# Design review: a minibinder against a PepSY-like protein from Rikenellaceae

The target was a PepSY-like domain-containing protein from Rikenellaceae, and the sequence used may represent a single domain of it. The site lay across a set of β-strands and nearby loops, with a mixture of charged, polar and hydrophobic side chains. The binder was a 63-residue miniprotein with three helices.

Target sequence: MKKLFLFLAGTAMVAAVNAAPQKVDFDKLPKNSQEFIQKNFPKEKVKTVEMDREASWDKYTVFFNSGSQVSFEGGSGDCSQIIMENGSVPMTAIPAKIKAYVAGNYANQKIVMIQTTADGFKVGLSDKTTLEFDKEGDFTQATK

Starting binder sequence: SEEEYRRVLEQLIPEFRRAGSLNSFLFELRFEFFAQGFSRIENERFAEFAERFLRERGLLPPQ

All structures and effects on binding described here were computed, and none was measured. Each variant was built from the best design so far, called the baseline, and compared with it. Every change was made in the binder.

## Helices 1 and 2

The first change was E28I, at a helix 2 glutamate that had no consistent contact with the target. Its predicted effect was strongly negative. The variant could not be placed reliably on the target, and the original contacts did not explain why. One possibility is that a β-branched, hydrophobic residue suited this helical position less well than glutamate.

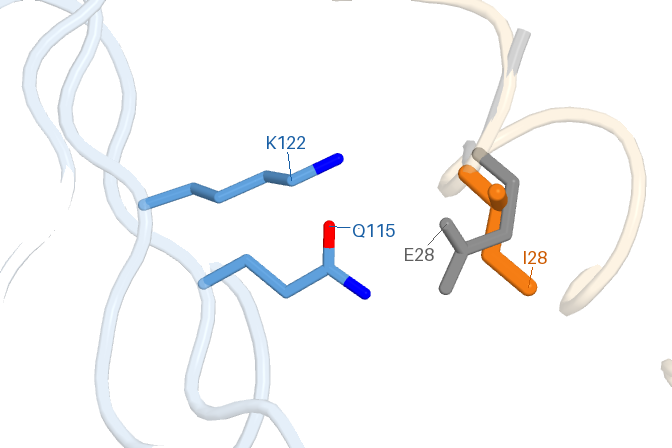
E28I overlaid on the baseline pose near target Q115 and K122, with the old side chain in gray, the new one in orange and target residues in blue. These views use one predicted model apiece and draw its polar contacts as dashes; the text counts only contacts that most of the models share.

In Y5I/L12A/L29F, all three original residues faced the target's N-terminal segment: Y5 rested against target M1 and L4, L12 against L6 and L8, and L29 grazed L6. The variant underperformed badly in silico and had no dependable bound structure. Shrinking two hydrophobic residues while enlarging another may have disturbed the interface or the binder's own packing, but the effects could not be separated.

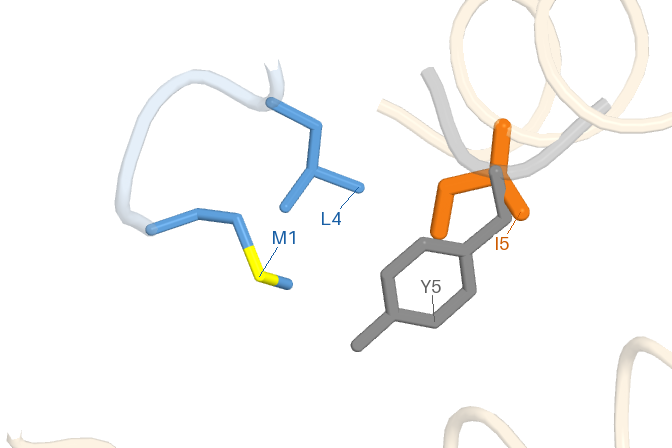
Y5I overlaid on the baseline pose beside target M1 and L4.

F34V shortened a helix 2 side chain whose ring lay against target V112, M113, G124, L125 and K128. The modelled interaction became much weaker, and no convincing complex emerged. In this background the binder probably relied on the ring's reach across that patch. The starting design remained the baseline.

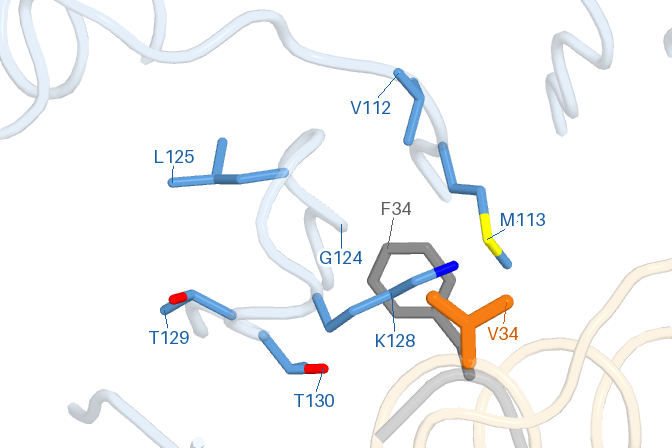
F34V overlaid on the baseline pose, with target residues including V112, M113, G124 and K128.

## The strand face and the binder's tail

F27N/R40K/L59Y involved three separate regions. Binder F27 had lain against target Q81, I83 and Q115, R40 in helix 3 had formed a salt bridge with target E85, and L59 in the C-terminal tail had brushed target V17 and N18. The combination was computed to be favorable and became the baseline.

The new N27 formed hydrogen bonds with target T61, Q69 and S71, and its backbone bonded to Q81. K40 still touched target E85 without the salt bridge, and Y59 only grazed target N18. Helix 1 lost contacts with target L8 and T11. A small amide that both donates and accepts hydrogen bonds plausibly suited the polar strand surface, although this variant alone could not assign the gain to N27.

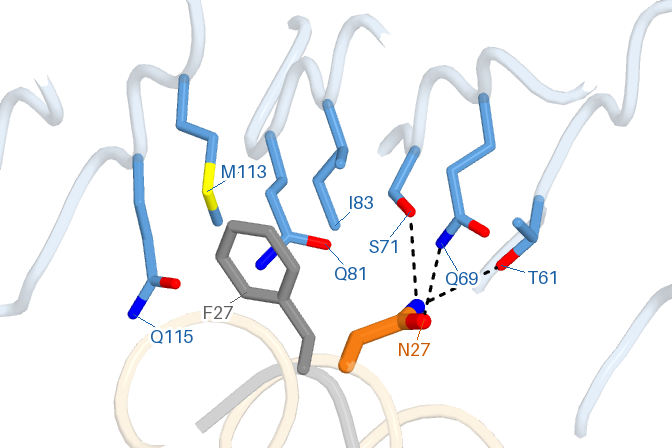
F27N among target residues including T61, Q69, S71 and Q81.

F34V was then made on this baseline, where the ring contacted target V112, M113, G124 and K128. The predicted effect was large and negative, with no reliable placement of the binder. The hydrogen bonds at position 27 apparently could not make up for the missing ring.

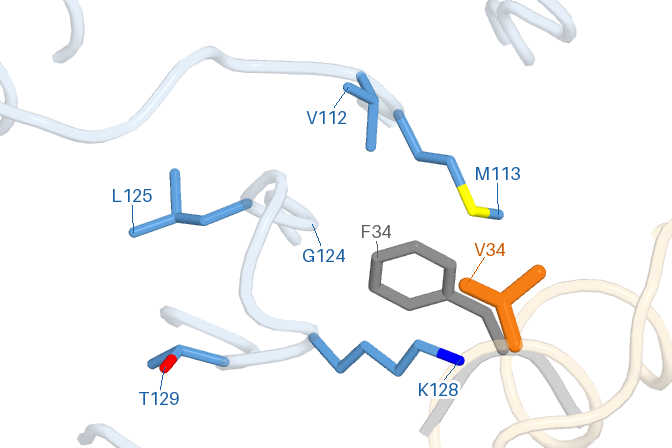
F34V overlaid on the baseline pose near target V112, M113, G124 and K128.

P61G replaced a tail proline that made only glancing contact with target N18 and A20. The modelled interaction grew stronger, and the change was kept. G61 formed a backbone-to-backbone hydrogen bond with target N18, binder L60 settled against target A20, and the backbone of binder N23 bonded to target D52. Glycine has the backbone NH that proline lacks and is far more flexible, either of which could have helped the tail lie along the target loop.

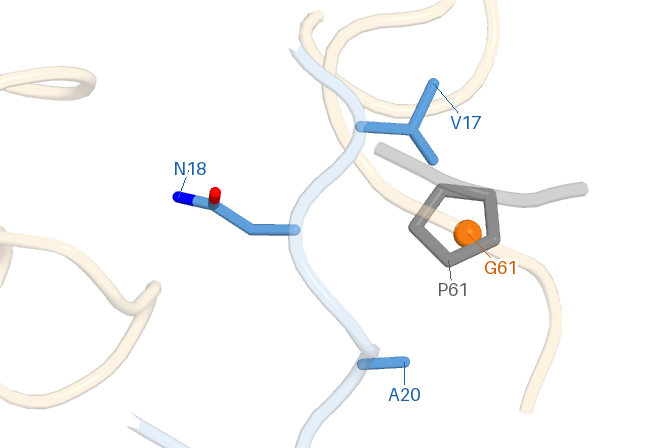
P61G beside target V17, N18 and A20.

F16Y/F34V/G61P altered a helix 1 ring that touched target N18, the ring on the target's M113 patch, and the glycine bonded to the N18 backbone. It was computed to be highly unfavorable, and the binding mode was left uncertain. Both valine at 34 and proline at 61 had compared poorly with their alternatives, so the result said little about Y16.

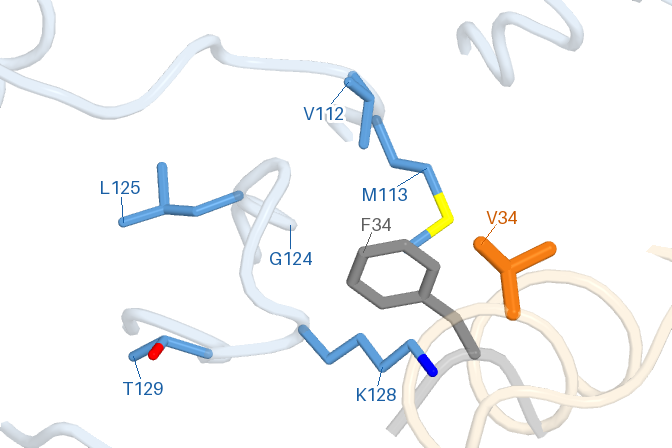
The F34V change of this variant, near target V112, M113 and K128.

S24R put a long, positive side chain in place of a helix 2 serine that was hydrogen-bonded to target E54. The variant fell far below the baseline in silico and yielded no trustworthy complex. Although arginine can pair with glutamate, it may have been too bulky for this close approach, or been repelled by nearby target K59.

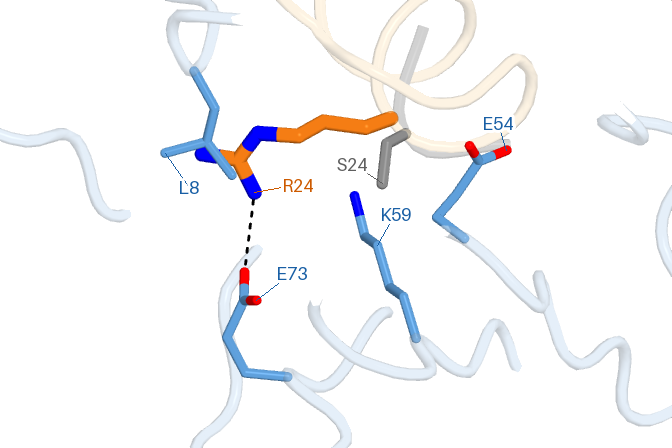
S24R with target L8, E54, K59 and E73.

F34V was next made alone on the G61 baseline, with F34 still lying against target V112, M113, G124 and K128. The modelled interaction weakened sharply, and the binder had no well-defined position. The added tail contacts did not seem to make the ring dispensable.

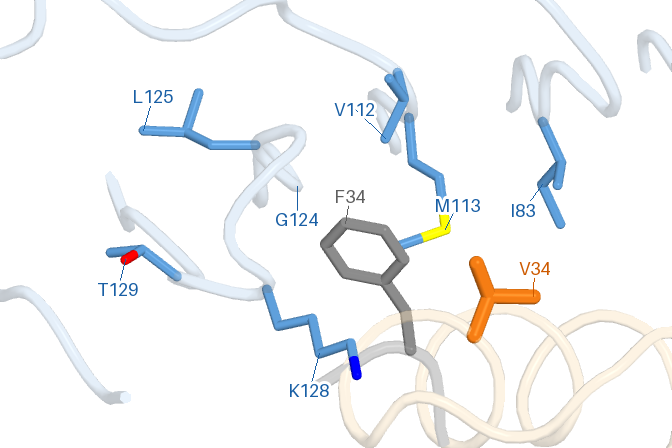
F34V with target residues including I83, V112, M113 and K128.

N23A/N27D/Y59F changed three hydrogen-bonding residues. N23 had bonded to target E50 and D52, N27 to target T61, Q69, S71 and Q81, and the Y59 backbone to that of target N18. The predicted effect was strongly negative, and no bound arrangement could be trusted. Alanine has no side-chain hydrogen-bond donor, and aspartate exchanges one for a negative charge. Either could have been costly near the target's acidic residues, but neither was tested alone.

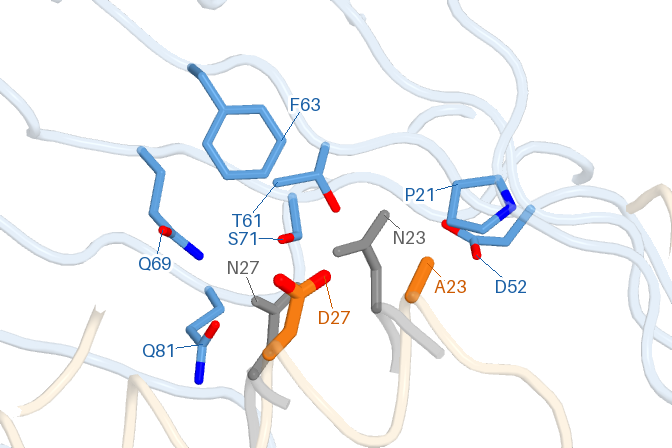
N27D and N23A overlaid on the baseline pose near target D52, T61, Q69 and S71.

## The flanks at target N18 and E85

Before F16Y/F38W/K40R, binder F16 touched target N18, loop residue F38 had no lasting target contact, and K40 lay against target E85. This variant outperformed the baseline in silico, and all three changes were carried forward. Y16 kept its contact with target N18 and added a hydrogen bond, W38 lightly touched target K128, and R40 restored the salt bridge to E85. The polar contacts may have secured both flanks of the interface, though the share of each change was unknown.

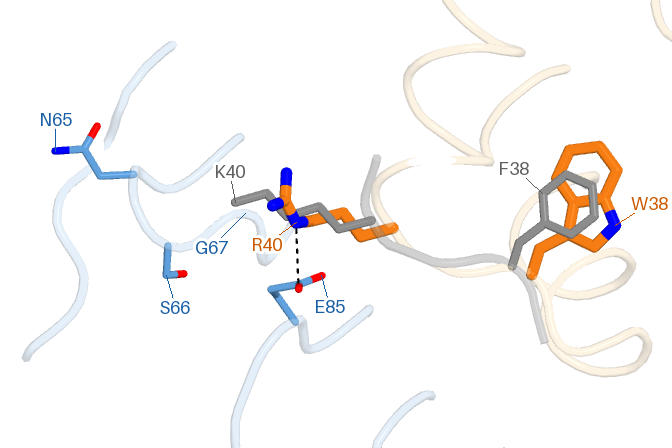
K40R and F38W, shown with target N65, S66, G67 and E85.

R40L removed the charge from the arginine paired with target E85. The change was computed to be very unfavorable. L40 still touched E85 but could not form the salt bridge. The binder's tail also shifted, gaining contacts with target A20 and P21 while L60 left N18. Nonpolar contact alone appeared insufficient at position 40.

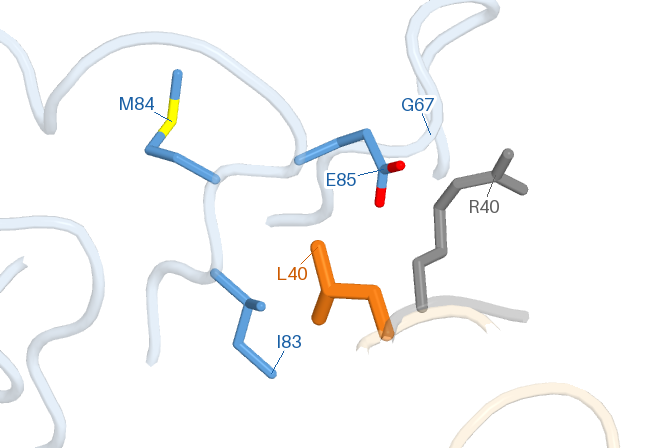
R40L near target G67, I83, M84 and E85.

Y16T replaced the tyrosine that both lay against target N18 and hydrogen-bonded to it. A much weaker modelled interaction followed. T16 reached N18 only through a backbone hydrogen bond. Elsewhere, binder N27 gained contact with target Q81 but lost its bond to T61, and L60 left target A20. Threonine has a hydroxyl too, but probably lacked the reach and surface of the aromatic ring.

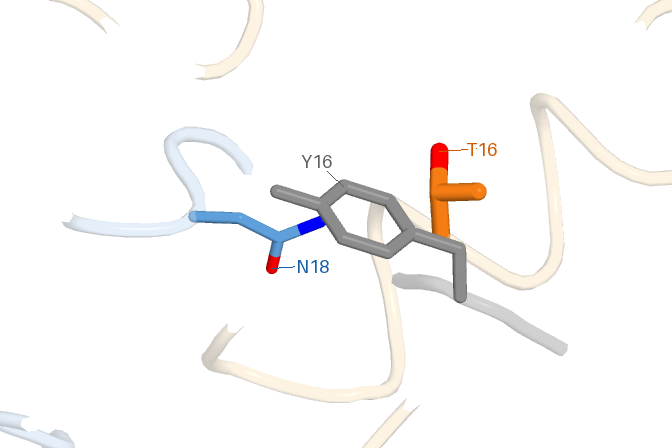
Y16T beside target N18.

## Helix 2 and its neighbors along the strands

N27F returned the starting phenylalanine to the position that bonded with target T61, Q69, S71 and Q81. The variant underperformed by a wide margin in silico. The ring lay against T61, S71 and Q81 without any of those hydrogen bonds, and binder R30 lost its bond to target Q69. This isolated reversal supported the inference that the patch favored hydrogen bonding over hydrophobic coverage.

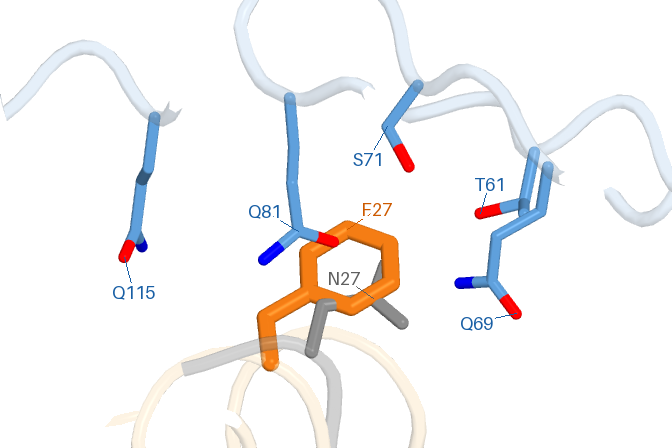
N27F among target T61, Q69, S71, Q81 and Q115.

G20A added a methyl group in the loop before helix 2, where glycine skimmed target N18, R53 and E54. Its predicted effect was markedly negative. The alanine contacted target E54, while binder Y59 lost its backbone bond to target N18 and the tail picked up contacts with target A20 and P21. The turn may have needed a backbone shape that glycine adopts more easily, since the contacts alone did not clearly explain so large a loss.

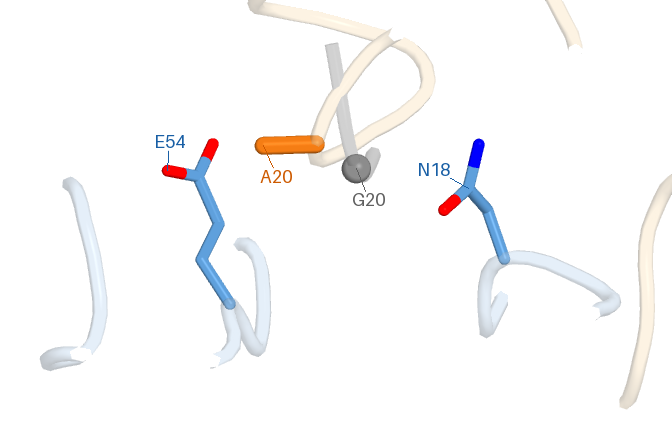
G20A with target N18 and E54.

F34V was made on the baseline that now carried Y16, W38 and R40, where F34 contacted target V112, M113, G124 and K128. Here the change was computed to be favorable, and it was kept. V34 touched only M113. Binder R30 gained a hydrogen bond to the target G67 backbone, contact with Q69 and a salt bridge with E85, while F31 lost contact with target T130 and L60 with target A20.

The smaller residue may have let helix 2 settle in a way that engaged R30. Only F16Y/F38W/K40R distinguished this background from the previous one in which F34V was tried alone. Some part of that set probably steadied the complex enough to spare the ring.

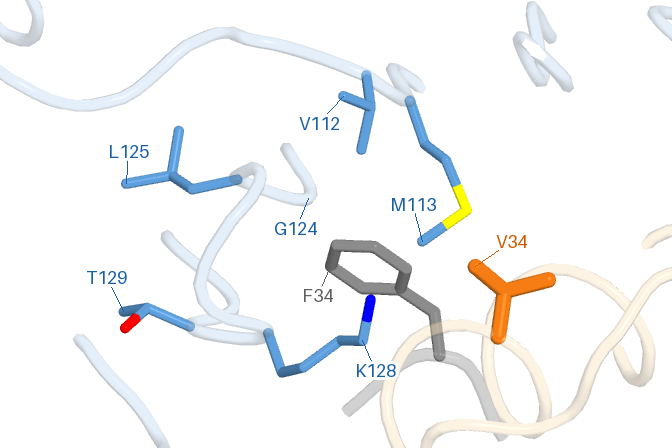
F34V beside target V112, M113, G124, L125, K128 and T129.

S21L/N27H/A35E spanned helix 2 and the loop before it. S21 had hydrogen-bonded to target D52 and E54, N27 to target T61, Q69, S71 and Q81, and A35 had just reached target M113, K128 and T130. The modelled interaction was far weaker, with no credible placement on the target. Loss of the serine hydroxyl or a poor fit of histidine could have contributed, as could the added charge at 35.

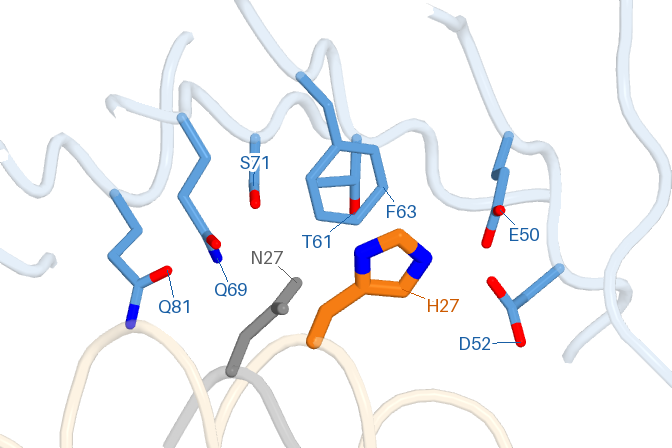
N27H overlaid on the baseline pose, with target residues including T61, Q69, S71 and Q81.

In S24H/G37Y/R40S, the original S24 bonded to target E54 and loop residue G37 grazed target K128. R40 now bonded to the target S66 backbone and touched G67 and E85, close to the like-charged K47. The variant was computed to be strongly unfavorable, and its bound structure was unresolved. This agreed with the earlier results for enlarging S24 and removing R40, without showing which change mattered most.

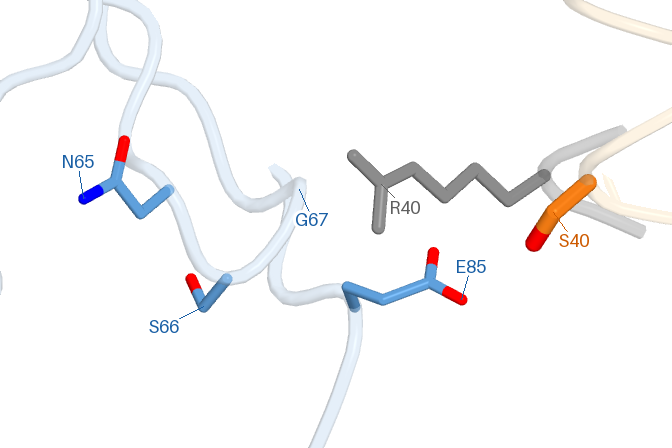
R40S overlaid on the baseline pose near target N65, S66, G67 and E85.

N27R put a longer, charged side chain at the position bonded to target T61, Q69, S71 and Q81. It greatly underperformed in silico. R27 kept the bonds to T61, S71 and Q81, but lost Q69 and came close to the positive target K59. Binder N23 lost its backbone bond to target D52, and F31 exchanged target I114 for T130. New links from binder E28 to target Q115 and from R40 to target E85 did not compensate. Charge repulsion and extra length were the likely costs.

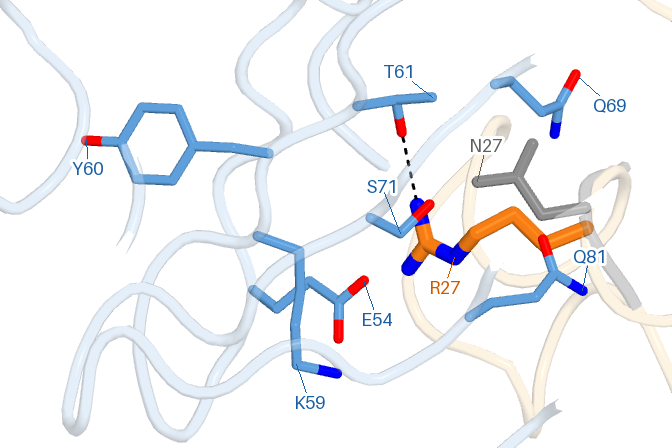
N27R with target residues including K59, T61, Q69, S71 and Q81.

## The interface as a whole

The best design carried F16Y/F27N/F34V/F38W/L59Y/P61G, with position 40 back at its original arginine. It far outperformed the starting design in silico, and its interface was predicted with confidence.

Final binder sequence: SEEEYRRVLEQLIPEYRRAGSLNSFLNELRFEFVAQGWSRIENERFAEFAERFLRERGYLGPQ

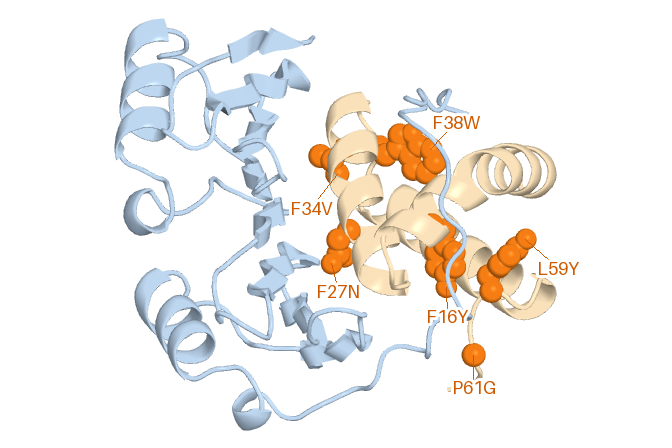
The final complex, with the target in pale blue, the binder in pale orange and side chains that differ from the start as orange spheres.

The predictions favored small, neutral hydrogen-bonding residues at the center of the interface. Binder S21, N23 and S24 met the target's acidic E50, D52 and E54, while N27 met target T61, Q69 and S71. Beside them, binder F31 covered the target surface around M113, I114 and V123, R30 paired with target E85, and E32 paired with target K122, although these three positions were never varied.

On the flanks, the predictions favored arginine at 40 near target S66 and E85, tyrosine at 16 against target N18, and glycine at 20 and 61. Position 34 depended on its background, with phenylalanine preferred until F16Y/F38W/K40R was in place and valine preferred afterward. The predictions argued against phenylalanine or arginine at 27, arginine at 24, leucine at 40, threonine at 16, isoleucine at 28 and even the added methyl of alanine at 20.